Client: My target is a NUDIX hydrolase from Deinococcus, and I have a 73-residue minibinder for it.

Target sequence: MPDIRLPVDGTVFTLRAGILCIRDGKLLVVSGDGFDFRYLPGGAVRTGEGSAQAAAREWTEETGLPPGPLRLAGVVENFFTLNGQTCHEIGFFYRMDAPEHWPGTLTTLLDQFDQRLEWLPLAELDTARVSPAVIRELLDLPPGEVRHLVQRG

Starting binder: NKNEKKIRIILVIDENGKPLSAKVFEDSPITDEIIEINIDLIKKRGYEIIETEKHYDEDGELSEIIFKVRKKQ

Co-folded model of the target and the binder:
């Protein structure tokens, strides 16, 4: 089933799902060669797939671990330009509780498109470039609260 | 009174022994579910597994699994 990534009159529209996994005051983030920012585990939602399903699938693909329980924390409208391409993204961000037995160190290296996972201290979020930046507003929500956010630029 | 952390590793290497992926588990088991997920990921990424090595610690628990892989054409 194809990813939901559609050209619409000069803009690429995407549905994305991401995971906020916090453990011991740190957020699990992804980086790769050639990027000067970090992002959350996740990826495009596929046609016929719910965003929770997409979050779980992308988590497993990127970490090699089964997902834990997911709880929707927020929906982010993200307007940005990447390499001259105007982008409009709707992101569904889920909190996930980390099981006690998960590894404290995880490195994934595949081909020239290496992806690295790291635990980023929450105290460093202001200086680290984690995209989209507004996800910091999703980290401390009461149970059951879902927030709608808009990120421009 | 066990203060020692047990380290367990899933390692993926290419035909020449170059590491492609390493997952390190501290005080957590490498379960059959995790092994199957990682085999599926290797295949999904276009690789075939040509050798598998398993190593066990003193207690008989899996401490390391090494997949040697080759890119499928």
């Amino acid at each position: 089933m194809p990813d939901i990534r559609l050209p619409v009159d000069g803009t690429v529209f995407t549905l994305r799902a991401g995971i906020l996994c916090i453990r011991d005051g740190k957020l699990l983030v992804v980086s790769g060669d050639g990027f000067d920012f970090r992002y959350l585990p996740g990826g495009a939602v596929r046609t016929g797939e719910g965003s929770a399903q997409a979050a779980a699938r992308e988590w497993t693909e990127e970490t090699g671990l089964p997902p834990g329980p997911l709880r929707l924390a927020g929906v982010v409208e993200n307007f940005f330009t990447l390499n001259g391409q105007t982008c409009h993204e709707i992101g569904f961000f889920y909190r996930m509780d980390a099981p006690e037995h998960w590894p404290g160190t995880l490195t994934t290296l595949l081909d020239q498109f290496d992806q690295r996972l790291e635990w980023l201290p929450l105290a460093e979020l202001d200086t680290a470039r984690v995209s989209p930046a507004v996800i910091r507003e999703l980290l401390d929500l009461p149970p059951g609260e879902v927030r709608h956010l808009v990120q421009r630029g | 009174n066990k203060n020692e952390k047990k380290i367990r590793i899933i390692l993926v290497i290419d035909e020449n022994g170059k590491p492609l992926s390493a997952k390190v588990f501290e005080d957590s088991p490498i379960t059959d579910e995790i092994i199957e997920i990682n085999i599926d990921l290797i295949k999904k990424r276009g690789y075939e597994i040509i050798e598998t090595e398993k190593h066990y610690d003193e207690d008989g628990e899996l401490s390391e699994i090494i997949f040697k892989v080759r890119k499928k054409q």

Where does it sit?

Consultant: Its first helix and second strand lie against two target stretches, Thr60 to Pro66 and the region around His101 to Leu106. All structures and binding effects here are computed, not measured.

Client: Binder loop residue Ser28 hydrogen-bonds to the target's His101 backbone. Which direction does affinity move with Ser28Pro?

Consultant: Sharply upward, in the prediction, making this the current lead. Proline rests against target Glu100 and His101, with a backbone hydrogen bond to the latter, and binder Val24 gains a backbone bond to target Gly104. A stiffer loop may help align the strand.

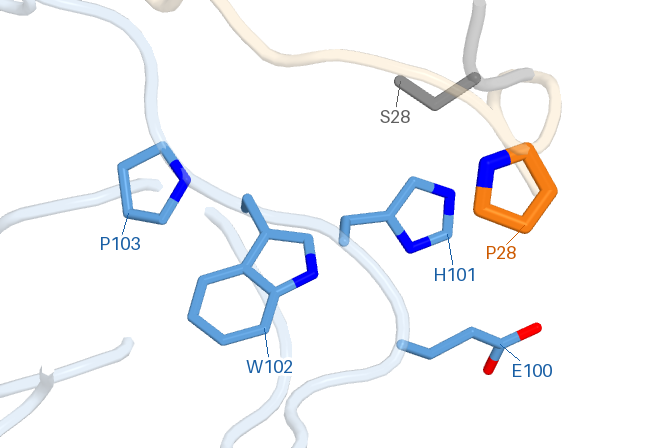
Ser28Pro beside target Glu100 and His101, with the old side chain gray, the new orange and target residues blue. In every panel, a dashed line is a polar contact in that particular model; only those that persist from model to model count as bonds in the text.

Client: In the second strand, Lys23 bonds to the target's Glu62 and Thr108 backbones. Does a variant combining Lys23Leu with the reversal Pro28Ser gain or lose affinity?

Consultant: It loses predicted affinity. Leucine meets target Leu106 but makes neither bond, and serine bonds to the target's Trp102 backbone. Either replacement could be responsible.

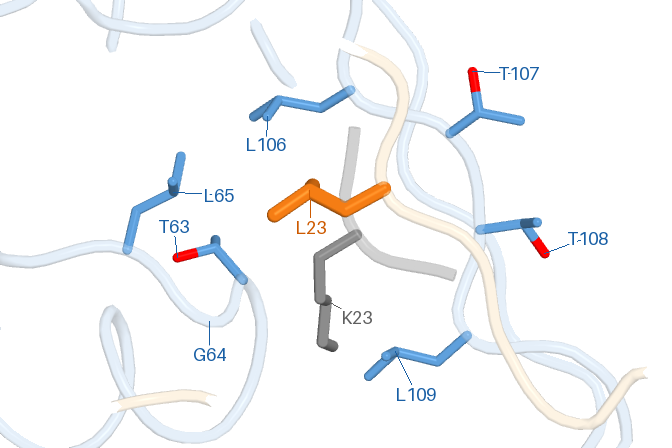
Lys23Leu near target Thr63, Leu106 and Thr108.

Client: Lys44, in the binder's helix, has no steady target contact. Say whether Lys44Tyr hurts or helps.

Consultant: It hurts modelled binding. Tyrosine only grazes target Arg46, while binder Tyr47 loses target Leu110, possibly a poor exchange.

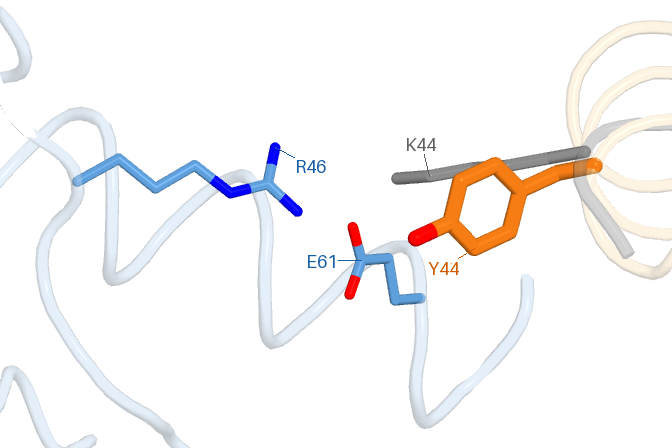
Lys44Tyr with target Arg46 and Glu61.

Client: Strand residue Leu20 brushes target Leu109, Leu110, Asp111 and Phe113. Should Leu20Val go into affinity maturation?

Consultant: No; it is predicted to undermine binding. Valine skims only Leu110 and Asp111, the binder shifts, and the backbone bond to target Gly104 disappears. Leucine's reach may help seat the strand.

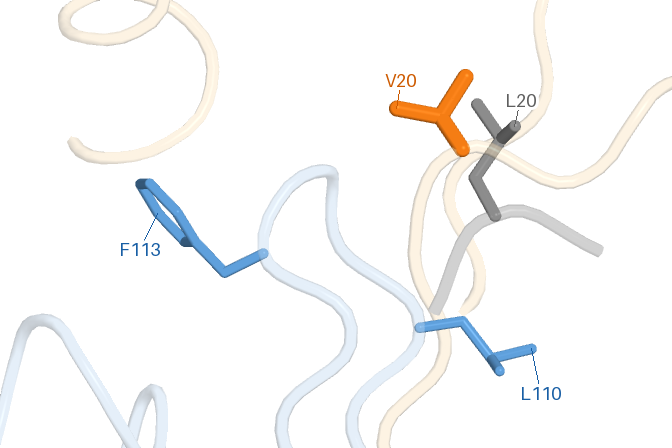
Leu20Val beside target Leu110 and Phe113.

Client: In the helix, Asn38 bonds to the target's Gly64 backbone, while Lys44 lacks a steady partner. Where does affinity go with Asn38Leu plus Lys44Asp?

Consultant: Steeply downward, by computation. No reliable bound arrangement emerges. Leucine's side chain cannot make that hydrogen bond, a plausible cause, though aspartate may contribute.

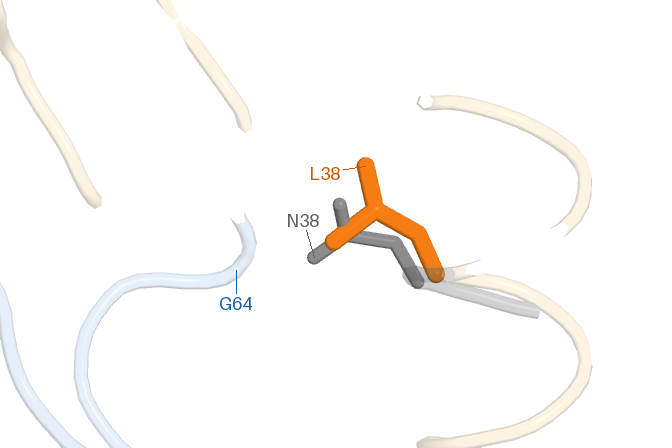
Asn38Leu near target Gly64, with the variant laid onto the earlier pose.

Client: The current lead's Pro28 touches target Glu100 and His101. Tell me whether Pro28Gln gains or loses affinity.

Consultant: It is expected to lose affinity. Glutamine touches only His101, and binder Ile34 loses its contact with that histidine. The loop may be less well positioned.

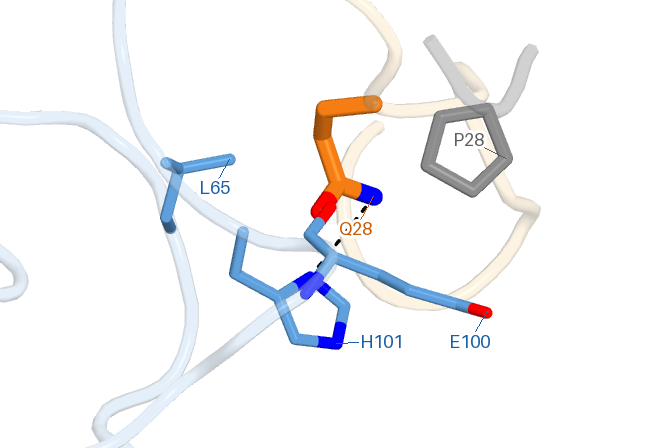
Pro28Gln near target Glu100 and His101, with the old binder laid onto the new pose.

Client: Ala22 pairs backbones with target Thr108. Lys23, besides its hydrogen bonds, touches target Thr63 and Thr107. Do Ala22Arg and Lys23Ile together hurt or help?

Consultant: They help predicted binding, and this becomes the current lead. Arginine keeps the pairing and adds target Leu106, while isoleucine leans on Thr63. Added packing or isoleucine's preference for strands could explain it, but the credit is shared.

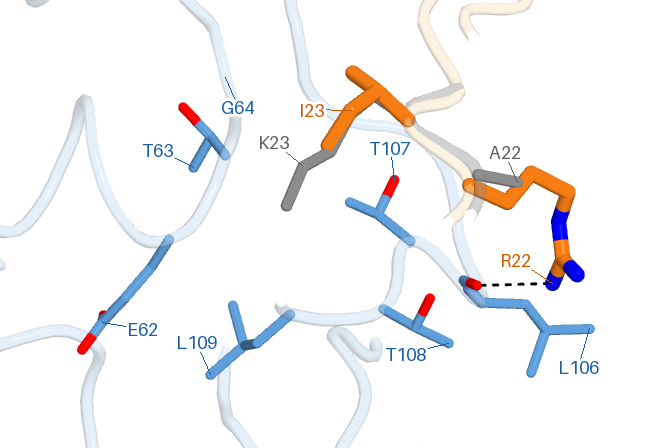
Ala22Arg and Lys23Ile with target Thr63, Leu106 and Thr108.

Client: Binder Glu26 forms a salt bridge with target Arg23, and helix residue Ile37 nestles against target Thr60, Gly64 and Pro66. Should Glu26Asp with Ile37Leu go forward?

Consultant: No; computed binding weakens. Both keep their partners, so their own contacts don't explain it. Binder Glu33 and Ile34 lose target Pro66, perhaps reflecting an altered helix fit.

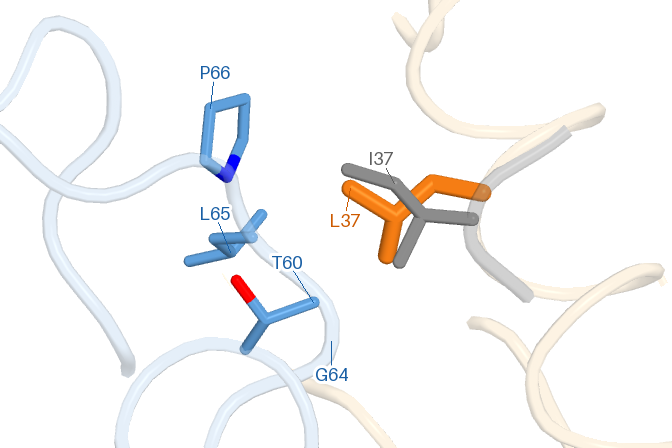
Ile37Leu against target Thr60, Gly64 and Pro66.

Client: With Arg22 on target Leu106 and Thr108, and Ile37 on that same patch, which way does affinity move with Arg22Ala plus Ile37Val?

Consultant: Far downward, as modelled. Alanine hardly reaches the target strand, and valine misses Pro66. Shortening both side chains probably loosens strand and helix together.

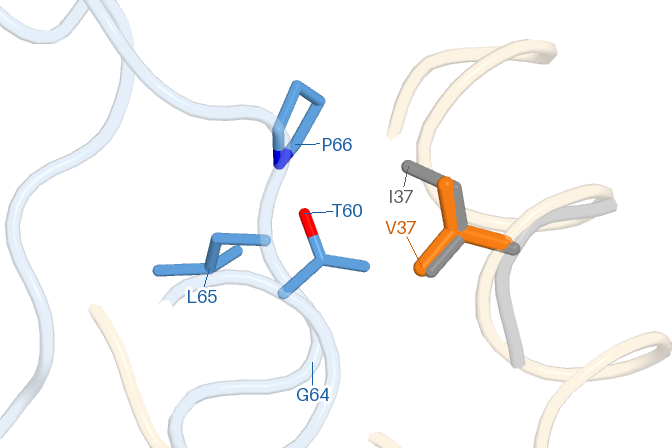
Ile37Val with target Thr60, Gly64 and Pro66.

Client: Val24 touches target Gly104 and bonds through its backbone to Gly104 and Thr107. Does the Val24Ala variant gain or lose affinity?

Consultant: Neither; predicted affinity is about unchanged, so valine stays. Both bonds survive, suggesting the backbone matters most here.

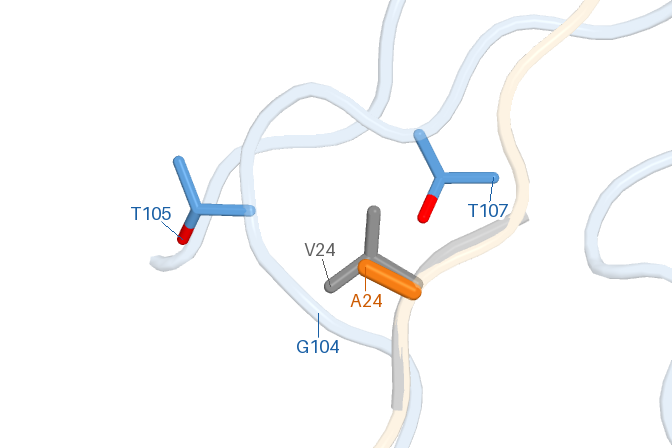
Val24Ala beside target Gly104 and Thr107.

Client: Ile23 contacts target Thr63, and Pro28 target His101. Say whether Ile23Val with Pro28Ser hurts or helps.

Consultant: The pair helps computed binding and becomes the current lead. Valine fits against target Thr63, Gly64 and Leu65, serine hydrogen-bonds to His101, and binder Asp27 gains a salt bridge to target Arg23. Valine may sit more snugly, though its effect isn't isolated. Proline is apparently dispensable in this setting.

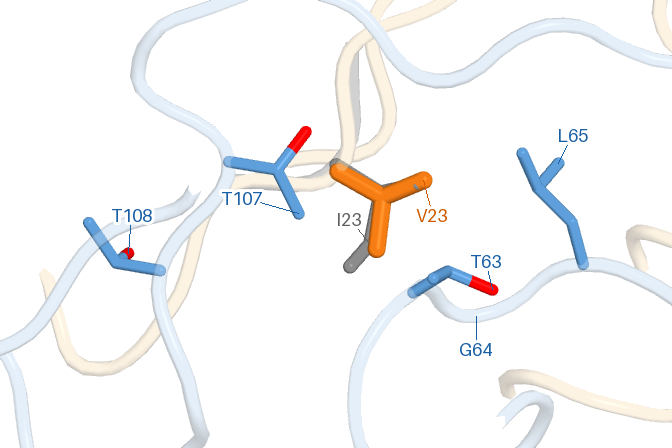
Ile23Val with target Thr63, Gly64 and Leu65.

Client: Strand residue Phe25 lies on target Leu65. Should Phe25Leu enter the maturation round?

Consultant: It's optional; predicted binding is essentially unaffected, and the current lead stands. Leucine keeps that contact, so a ring seems unnecessary.

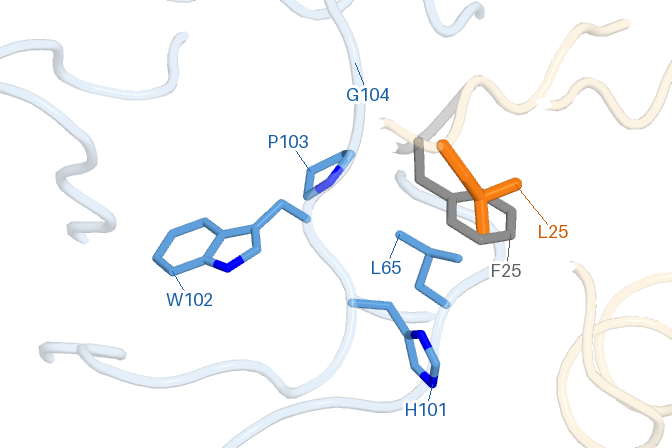
Phe25Leu near target Leu65 and Pro103.

Client: Val23 touches target Thr63 through Leu65, and helix residue Arg45 touches target Leu110. Which direction does affinity take with Val23Leu plus Arg45Lys?

Consultant: Strongly downward, in the prediction. Lysine keeps Leu110 and adds a salt bridge to target Asp111, but leucine moves to target Thr108, and binder Val24 loses both backbone bonds. Leucine may disturb the strand pairing, although it isn't changed alone.

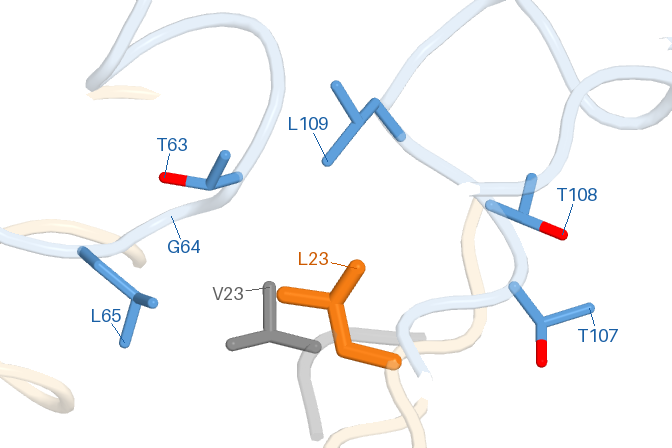
Val23Leu with target Thr63, Leu65 and Thr108.

Client: Leu20 now rests on target Leu110, and loop residue Asp27 pairs with target Arg23. Tell me whether Leu20Met with Asp27Leu gains or loses affinity.

Consultant: It loses a great deal of modelled affinity. Methionine switches to target Phe113, and the new leucine trades the salt bridge for contact with target Trp102. Either lost interaction might matter.

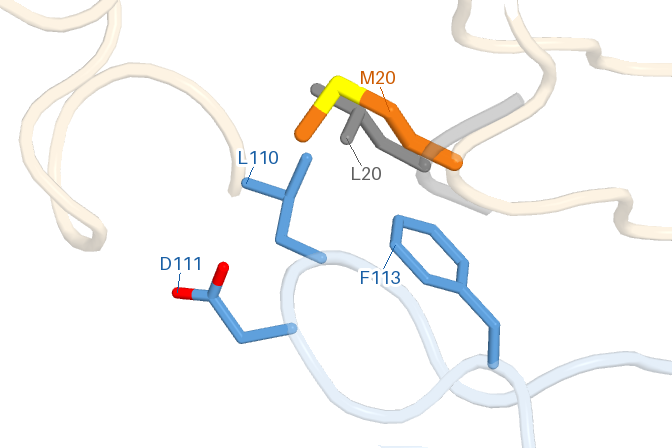
Leu20Met near target Leu110 and Phe113.

Client: Back at Phe25, on target Leu65, does Phe25Met hurt or help?

Consultant: Neither, by computation, so phenylalanine stays. Methionine also reaches Leu65, which seems to accept several hydrophobic shapes.

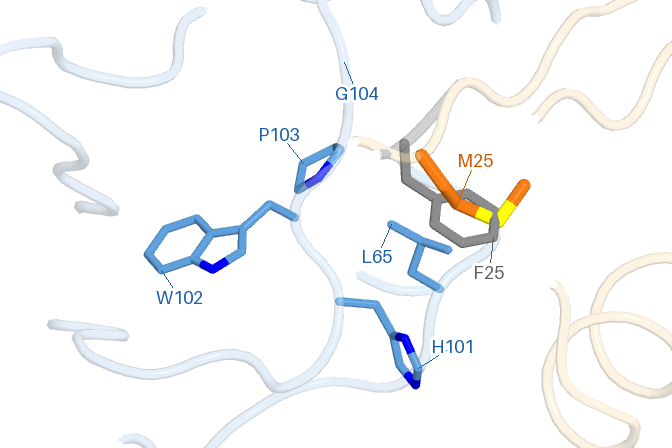
Phe25Met near target Leu65 and Pro103.

Client: In the helix, Glu33 touches target Pro66 and Asn38 bonds to target Gly64. Should Glu33Gln with Asn38Ser go into maturation?

Consultant: No; it is predicted to undermine binding severely, and no dependable complex emerges. Serine may be too short for asparagine's hydrogen bond, but glutamine's part is unknown.

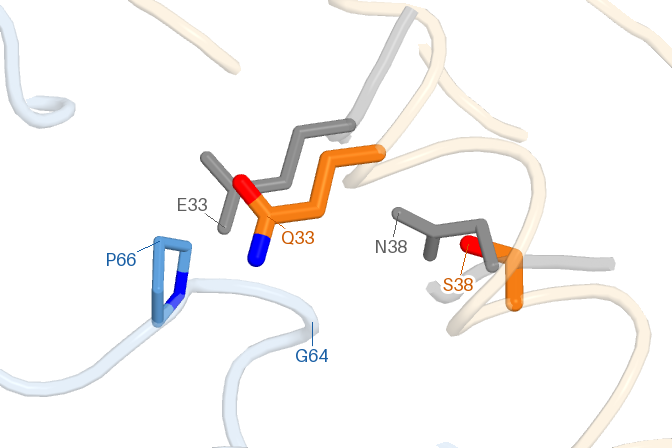
Glu33Gln and Asn38Ser with target Gly64 and Pro66.

Client: Which design comes out best overall?

Consultant: The lead produced by Ile23Val with Pro28Ser. Its net replacements are just Ala22Arg and Lys23Val, yet it is predicted to bind far better than the start, with a confidently modelled interface.

Final binder: NKNEKKIRIILVIDENGKPLSRVVFEDSPITDEIIEINIDLIKKRGYEIIETEKHYDEDGELSEIIFKVRKKQ

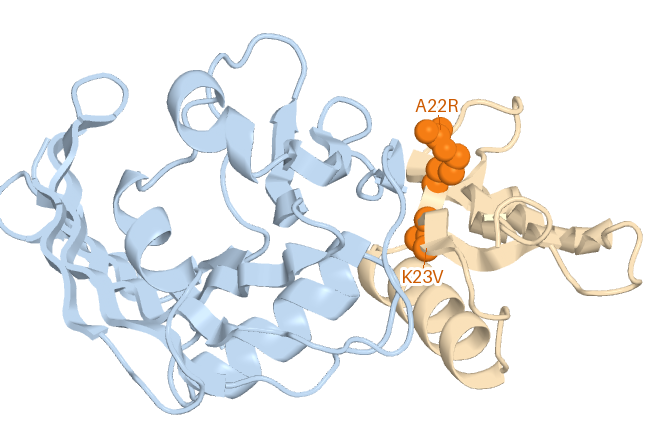
The final complex, with the target pale blue, the binder pale orange and side chains that differ from the start as orange spheres.

Client: What does this target want from a binder?

Consultant: The predictions favor a strand whose backbone at binder positions 22, 24 and 26 pairs with target Thr108, Gly104 and Trp102. They favor arginine at 22 alongside compact, beta-branched valine at 23, and a hydrophobic residue at 25 for target Leu65. Position 24 accepts valine or alanine. The best design also has Leu20 on target Leu110 and acidic residues at 26 and 27 facing target Arg23. Position 28 meets target His101 with proline or serine, depending on context.

In the helix, they favor keeping Ile37 against target Thr60, Gly64 and Pro66, and Asn38 bonded to Gly64. They argue against valine at binder position 20, glutamine at 28 and tyrosine at 44. Leucine at 23 or 27 and replacements at 37 or 38 also look unfavorable, though that evidence comes only from paired changes.